Interviewer: Which surface does this antibody Fv cover on its target, an FAD-binding FR-type domain-containing protein from bacteria?

The target sequence is: MSSAAAAGNPWANPYLIQSATIVEKIREAEDIDTYRLRFVDEQVRRSYRFAAGQFNMVYLFGVGEVAISIVSDPDEPESLDHTIRVVGRVTKAIADLKPGDVLGIRGPFPERSSAQARGTLHEGF

The starting Fv is: VH: QVQLVQSGAEVKKPGASVKVSCKASGYTFTKRTINWVRQATGQGLEWMGWISPKTGITGYAQKFQGRVTMTRNTSISTAYMELSSLRSEDTAVYYCARGYGDSIDSGFGYWGQGTTVTVSS VL: QSVLTQPPSVSAAPGQKVTISCSGSSSNIGEYEVSWYQQLPGTAPKLLIYDDNKRPSGIPDRFSGSKSGTSATLGITGLQTGDEADYYCGTNDDPFSIEPVFGGGTKLTVL

In silico complex, binder last:
Amino acid sequence: MSSAAAAGNPWANPYLIQSATIVEKIREAEDIDTYRLRFVDEQVRRSYRFAAGQFNMVYLFGVGEVAISIVSDPDEPESLDHTIRVVGRVTKAIADLKPGDVLGIRGPFPERSSAQARGTLHEGF
Amino acid sequence: QVQLVQSGAEVKKPGASVKVSCKASGYTFTKRTINWVRQATGQGLEWMGWISPKTGITGYAQKFQGRVTMTRNTSISTAYMELSSLRSEDTAVYYCARGYGDSIDSGFGYWGQGTTVTVSS
Amino acid sequence: QSVLTQPPSVSAAPGQKVTISCSGSSSNIGEYEVSWYQQLPGTAPKLLIYDDNKRPSGIPDRFSGSKSGTSATLGITGLQTGDEADYYCGTNDDPFSIEPVFGGGTKLTVL
Repeated sequence: MSSAAAAGNPWANPYLIQSATIVEKIREAEDIDTYRLRFVDEQVRRSYRFAAGQFNMVYLFGVGEVAISIVSDPDEPESLDHTIRVVGRVTKAIADLKPGDVLGIRGPFPERSSAQARGTLHEGF
Repeated sequence: QVQLVQSGAEVKKPGASVKVSCKASGYTFTKRTINWVRQATGQGLEWMGWISPKTGITGYAQKFQGRVTMTRNTSISTAYMELSSLRSEDTAVYYCARGYGDSIDSGFGYWGQGTTVTVSS
Repeated sequence: QSVLTQPPSVSAAPGQKVTISCSGSSSNIGEYEVSWYQQLPGTAPKLLIYDDNKRPSGIPDRFSGSKSGTSATLGITGLQTGDEADYYCGTNDDPFSIEPVFGGGTKLTVL
């Protein structure tokens, strides 16, 4: 029957990549931008929840992914912001994106789990 | 020439706070983040956080979350780092630093002279 | 303590070549560019190498950097007594967000 509560539910499978559109890109400095994101799927958007101090893996298809803290208000979970410093290959590619472009998001993850999140994907999960 | 000039040495008691300043010159202050790095005597380098001078948004190392506050005053091109609830383990030289050149993923090419903070009873 | 491992010390005679290693992982050196710093006693660190293998203006070409997999190497040729210093590698790591990290440092002694 329906598993609508589980579809797009970050608690059900935090390793599933969900698409999010860049709604706004705010230049913080020449080497850092804030990306305001909105999940493409409405059920994902409405059901996504996170706590202060958590992070997502921010994914760009064909390039890779990076662990980035969630900087938006967990009490307003339909608003998802990531502040991303440009420091390497993946973040350089993200910095070329514009509002309307799409990123992949998987998570949320506890504060100290980025190595586990990467290891799970790289080990073929 | 890019230059970062820091405030003078501080001596503090445990439980106090310290605020170190870093005045930038030789470039447009709002264009690049300022990073703070500390070094205890005879130890390695430890990154503490960054601030965007343009908007004031910050990112802190997890170890310092809740005890560090980074601010700036754009009218005088100055960044600040304040560390509260000081302990003897916070005794260190505190540096401000900026990325090299116009490369956005460069190493830290410009450093302040350092500010020695001593926490003792 | 550091996620980047450097030998605690290296030594060589004046005029010789030395290499200093920096070992990391796929979450740091494997993903992000490496920088190298020289720190003379009582001074701030000085950038020697950025973006794995590039030299800032004013750094002589006897300093070189390279990276392979999850390891990086600083090479110094034509050693001079003035090269006696602590050397740090640096890069980014992403424990819960991307942040700068440094190696524990290598003390270079010129015999």

Designer: The heavy chain covers an acidic stretch, target E28, E30 and D31. The light chain lies over hydrophobic F55, V66 and V87 and reaches basic R89 and K92. All structures and outcomes here are computed, not measured. Numbering is sequential along each chain, and residues not labelled heavy or light are the target's. Each step is compared with the parent, the best design so far.

Interviewer: What does heavy T33H + heavy T55Y do?

Designer: The modelled interaction gets weaker. In the parent, heavy T33 hydrogen-bonds to target D31 and heavy T55 to E28. Larger rings may disrupt those bonds, but the variant has no reliable pose to show it.

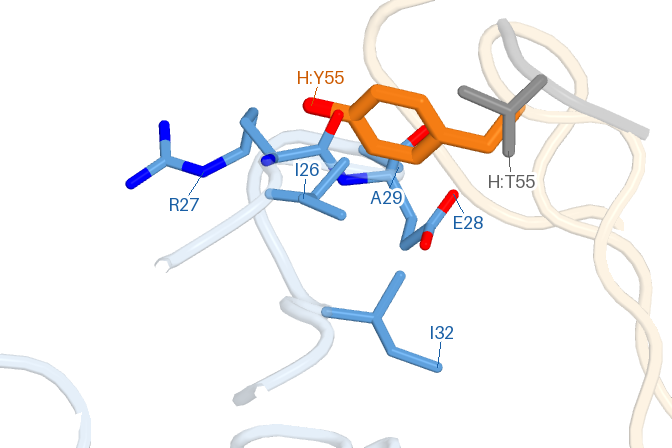
Heavy T55Y, overlaid on the parent's pose near target E28 and I32, with the old side chain gray, the new one orange and target residues blue. The close-ups each come from a single predicted structure, whose polar contacts are dashed; the text goes by what most predictions agree on, which may be fewer bonds.

Interviewer: And heavy W50M + light F96N?

Designer: This also weakens the modelled interaction. Heavy W50 rests against target I32 and R85, and light F96 against F55 and E111. Lost aromatic packing is a plausible cause, though the new contacts are uncertain.

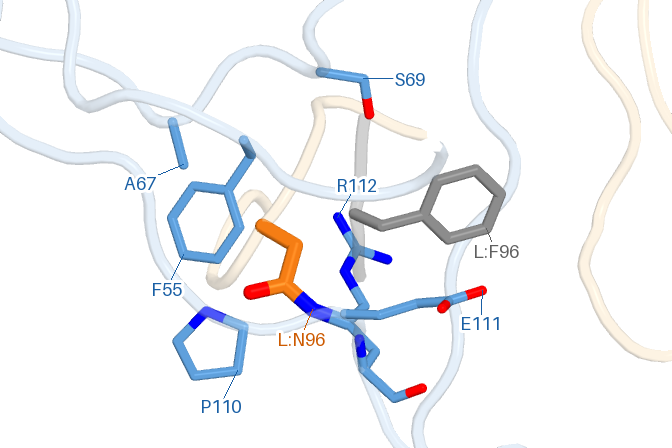
Light F96N beside target F55, E111 and R112.

Interviewer: What about heavy S52T + light P95S?

Designer: The modelled interaction gets much stronger, and this becomes the parent. Heavy T52 gives up a hydrogen bond to the target E28 backbone but, with its extra methyl, touches I32 as well as E28. The backbone hydrogen bond at light position 95 moves from target S114 to R118. Elsewhere, light S97 gains a bond to S69 and heavy T33 loses its bond to D31. Either mutation could be responsible.

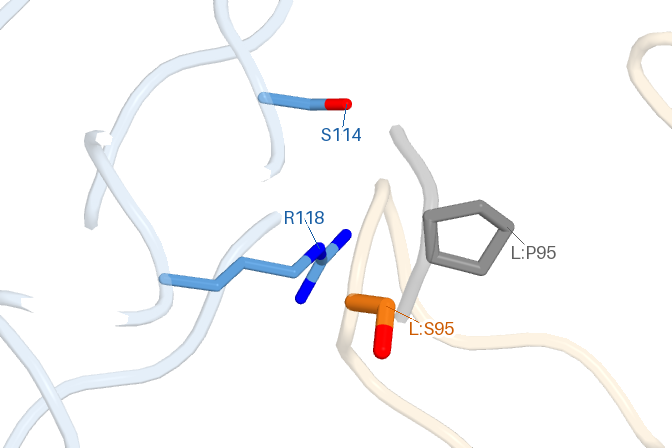
Light P95S with target S114 and R118.

Interviewer: How does heavy I57L + light F96R fare?

Designer: It makes the modelled interaction much weaker. Heavy position 57 switches from target T83 to E28. Light R96 bonds to the E111 backbone and touches R112, replacing contacts with S114 and R118, while heavy W50 comes off R85. The new contacts apparently fail to repay those lost.

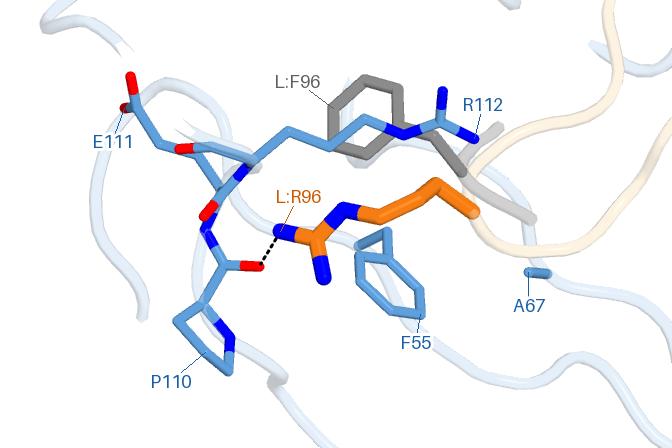
Light F96R near target F55, E111 and R112, with the parent overlaid on the new pose.

Interviewer: And heavy K54W alone?

Designer: The modelled interaction weakens sharply. The lysine hydrogen-bonds to the backbone of target R27, which a rigid indole may be unable to reach. The variant cannot be placed with confidence.

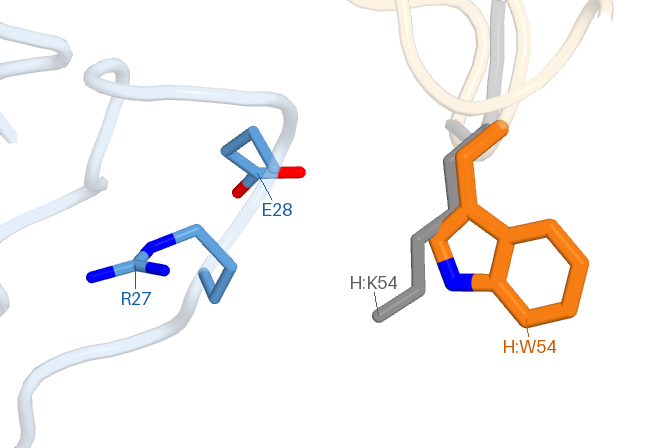
Heavy K54W beside target R27 and E28.

Interviewer: What follows from heavy K31I + light I98F?

Designer: A much weaker modelled interaction, with no trustworthy pose. Isoleucine cannot keep heavy K31's salt bridge to target E30. Light I98 sits against V66 and V87 and pairs backbones with A67, an arrangement that a phenyl ring might crowd.

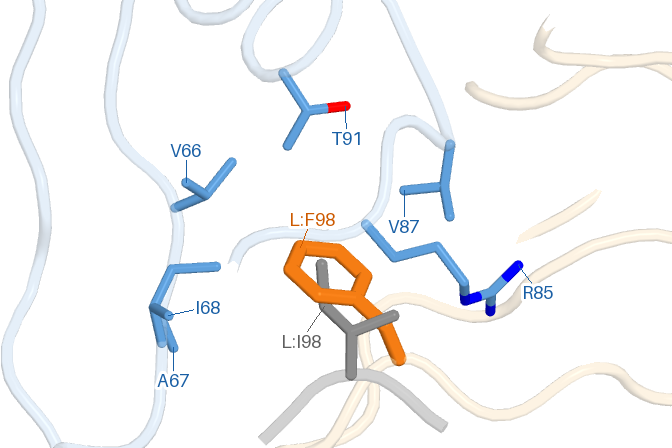
Light I98F among target V66, A67 and V87.

Interviewer: How about heavy T30V + light D94Y?

Designer: Again the modelled interaction is far weaker. Heavy T30 only grazes target E28 and A29, whereas light D94 forms a salt bridge with R118. Removing that charge is a reasonable suspect, but it is not isolated, and the new geometry is unresolved.

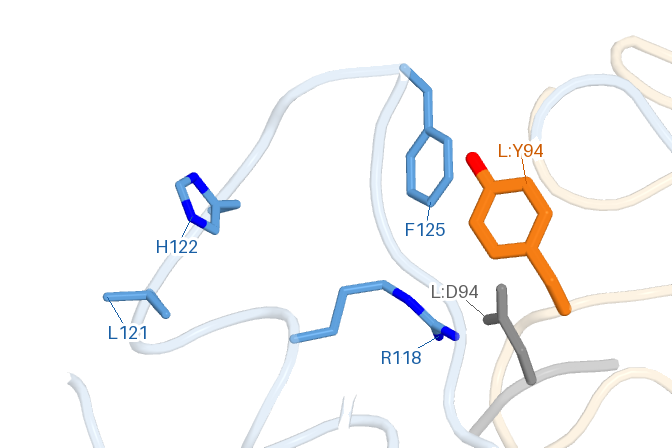
Light D94Y near target R118, H122 and F125.

Interviewer: And heavy W50V + light E31D?

Designer: That step greatly weakens the modelled interaction. Heavy W50 spans target I32, T83 and R85, and light E31 pairs with R89. Both replacements are shorter and may not reach, though no dependable pose confirms this.

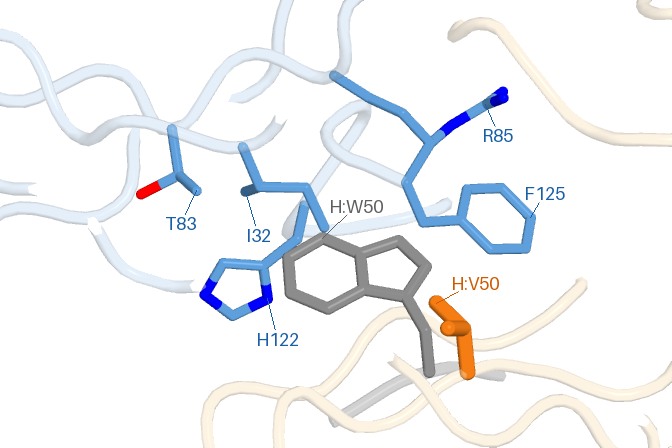
Heavy W50V with target I32, T83 and R85.

Interviewer: What does heavy T52M do?

Designer: The modelled interaction gets much weaker. Threonine fits against target E28 and I32, and serine is accommodated here too. Methionine is probably too long, although its placement is uncertain.

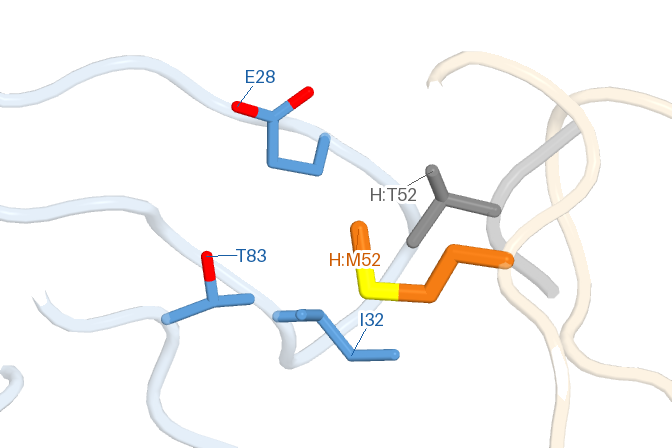
Heavy T52M beside target E28, I32 and T83.

Interviewer: And heavy T33K?

Designer: It leaves the modelled interaction far weaker, without a reliable structure. Heavy T33 now only brushes target A29, D31 and I32. A positive charge might seem to suit D31, but there may be no room for lysine.

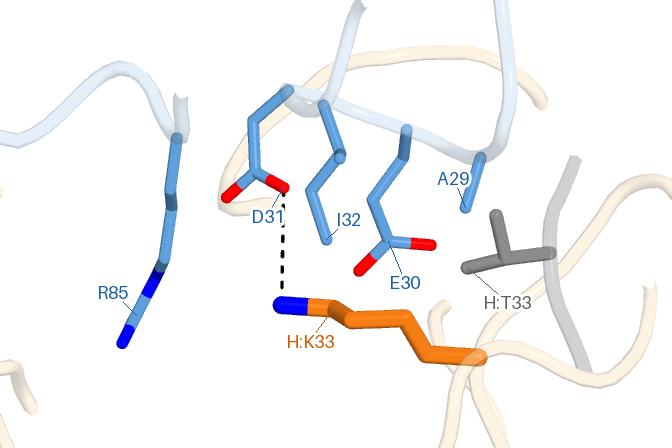
Heavy T33K near target A29, D31 and I32.

Interviewer: What about heavy T55R?

Designer: The modelled interaction gets stronger, so the mutation is carried forward. A hydrogen bond to target E28 becomes a salt bridge, and the longer side chain lies against I26. These gains seem to outweigh having the positive target R36 nearby.

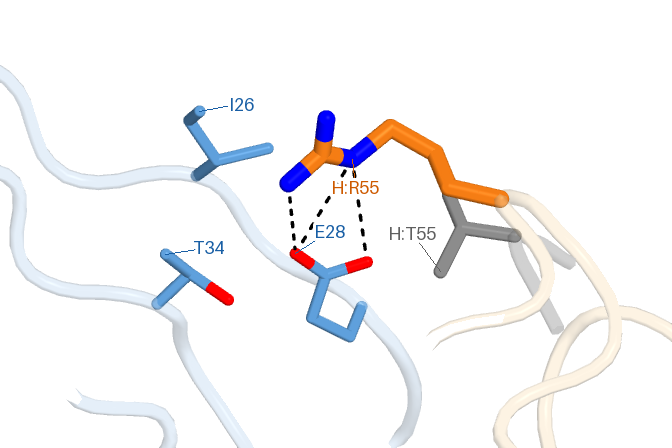
Heavy T55R with target I26, E28 and T34.

Interviewer: How does heavy K31E + heavy R55T compare?

Designer: Its modelled interaction is much weaker. Heavy T55 returns to a hydrogen bond with target E28, undoing the previous step. Heavy E31 keeps the backbone bond to target E30 but brings two negative charges together, which probably adds to the loss.

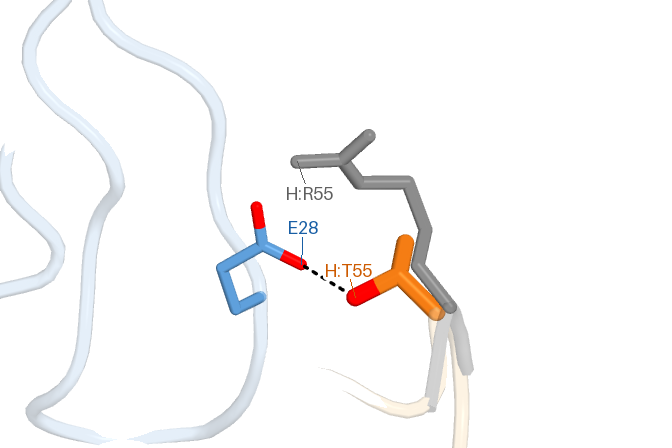
Heavy R55T beside target E28, with the parent overlaid on the new pose.

Interviewer: And light Y32E?

Designer: The modelled interaction weakens greatly. Tyrosine covers target V87 and G88, which glutamate hardly reaches, and heavy W50 and light P100 both lose contact with R85. This nonpolar patch appears to prefer a broad ring to a charge.

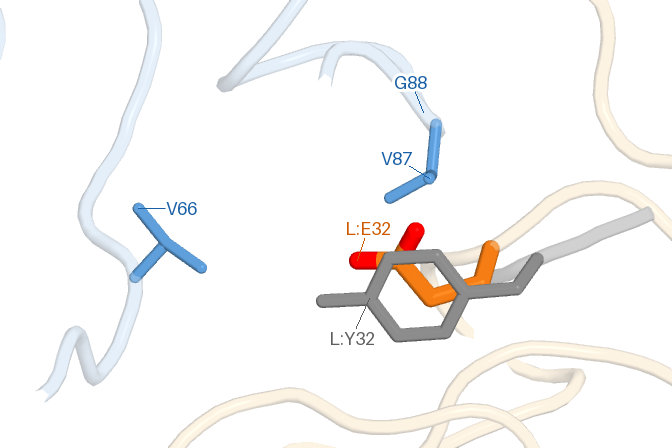
Light Y32E near target V66, V87 and G88.

Interviewer: What happens with light S95L?

Designer: The modelled interaction is about the same, so the parent stays. Backbone bonds to target S114 and A115 disappear, and leucine finds no lasting partner. Light S97 gains a hydrogen bond to E111, which may compensate.

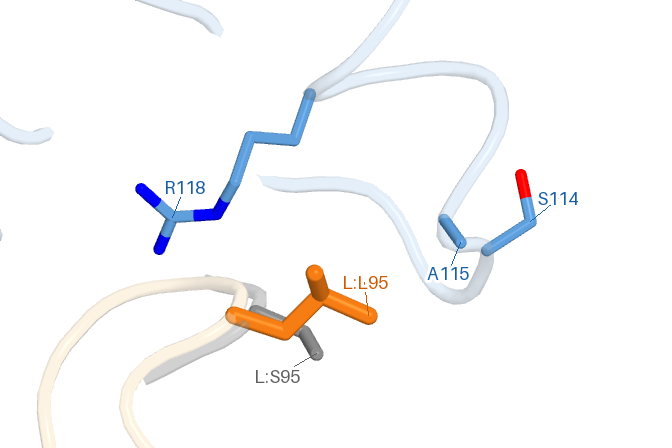
Light S95L with target S114, A115 and R118.

Interviewer: And heavy R55Y + heavy S103N?

Designer: Together they make the modelled interaction much weaker. Heavy Y55 still touches target E28 but lacks the salt bridge and the I26 contact. Heavy position 103 loses only a glancing contact with D31, so I suspect the missing arginine matters more.

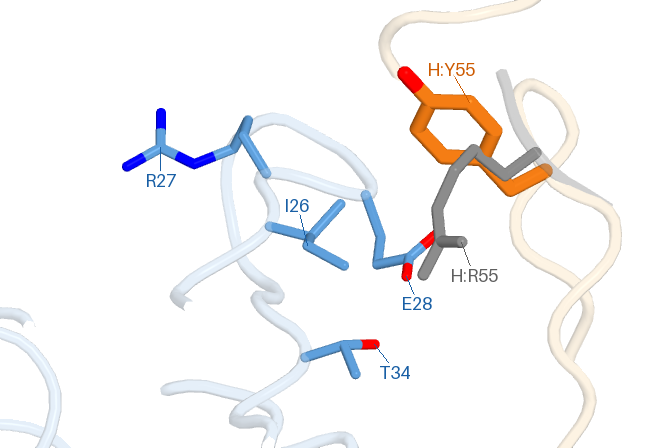
Heavy R55Y beside target I26, E28 and T34.

Interviewer: What about heavy S103R + light F96W?

Designer: The modelled interaction is essentially unchanged, and neither is kept. Light W96 adds target F55 to the contacts with E111 and R112, while heavy R103 approaches the like-charged R27. A gain and a penalty may cancel, or both may be minor.

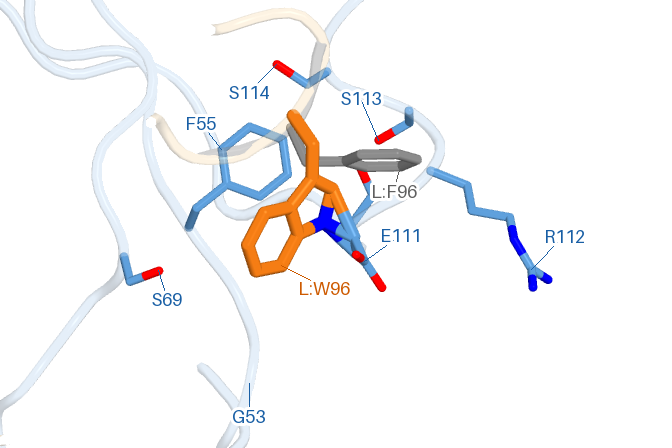
Light F96W among target F55, E111 and R112.

Interviewer: And heavy I104G + light S97I?

Designer: This strengthens the modelled interaction, and both are kept. Heavy position 104 trades packing against target V86 for a backbone hydrogen bond to D31. Light position 97 leaves I68 and S69, losing a hydrogen bond, and makes hydrophobic contact with F55. Their contributions cannot be separated.

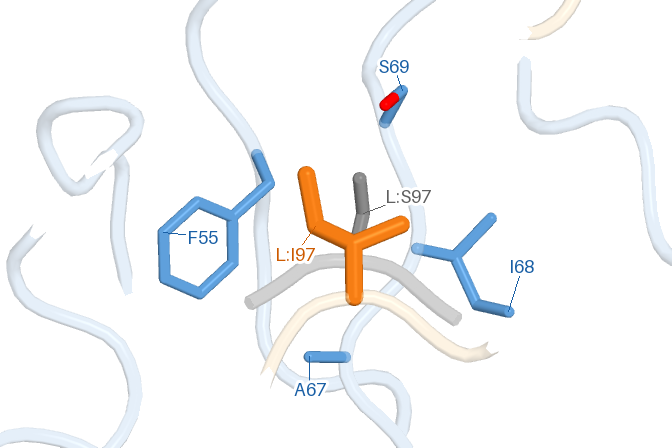
Light S97I near target F55, I68 and S69.

Interviewer: Which design comes out best overall?

Designer: The one carrying heavy S52T + heavy T55R + heavy I104G + light P95S + light S97I. Its interface is confidently predicted, and its modelled interaction is much stronger than the start's.

Its sequence is: VH: QVQLVQSGAEVKKPGASVKVSCKASGYTFTKRTINWVRQATGQGLEWMGWITPKRGITGYAQKFQGRVTMTRNTSISTAYMELSSLRSEDTAVYYCARGYGDSGDSGFGYWGQGTTVTVSS VL: QSVLTQPPSVSAAPGQKVTISCSGSSSNIGEYEVSWYQQLPGTAPKLLIYDDNKRPSGIPDRFSGSKSGTSATLGITGLQTGDEADYYCGTNDDSFIIEPVFGGGTKLTVL

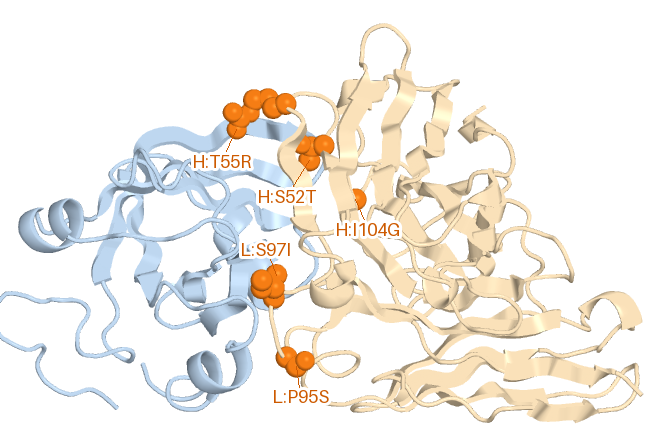
The whole final complex, with the target pale blue, the binder pale orange and side chains that differ from the start as orange spheres.

Interviewer: So what does this target want from a binder?

Designer: Around the acidic stretch, the predictions favor well-placed positive side chains: heavy R55 pairing with target E28, and heavy K54 reaching the R27 backbone. They favor small residues at heavy positions 33 and 52, and the ring of light Y32 over target V87 and G88.

Paired mutations suggest, less firmly, keeping heavy W50 across target I32, T83 and R85, an aromatic at light position 96 and light I97 against F55, and light I98 beside A67. Light E31 and light E33 complement target R89 and K92.

The predictions disfavor long side chains at those small sites, shrinking the aromatics, and placing acids against target E30 or V87. Opposite charge alone is not enough, as heavy T33K suggests: the side chain also has to fit.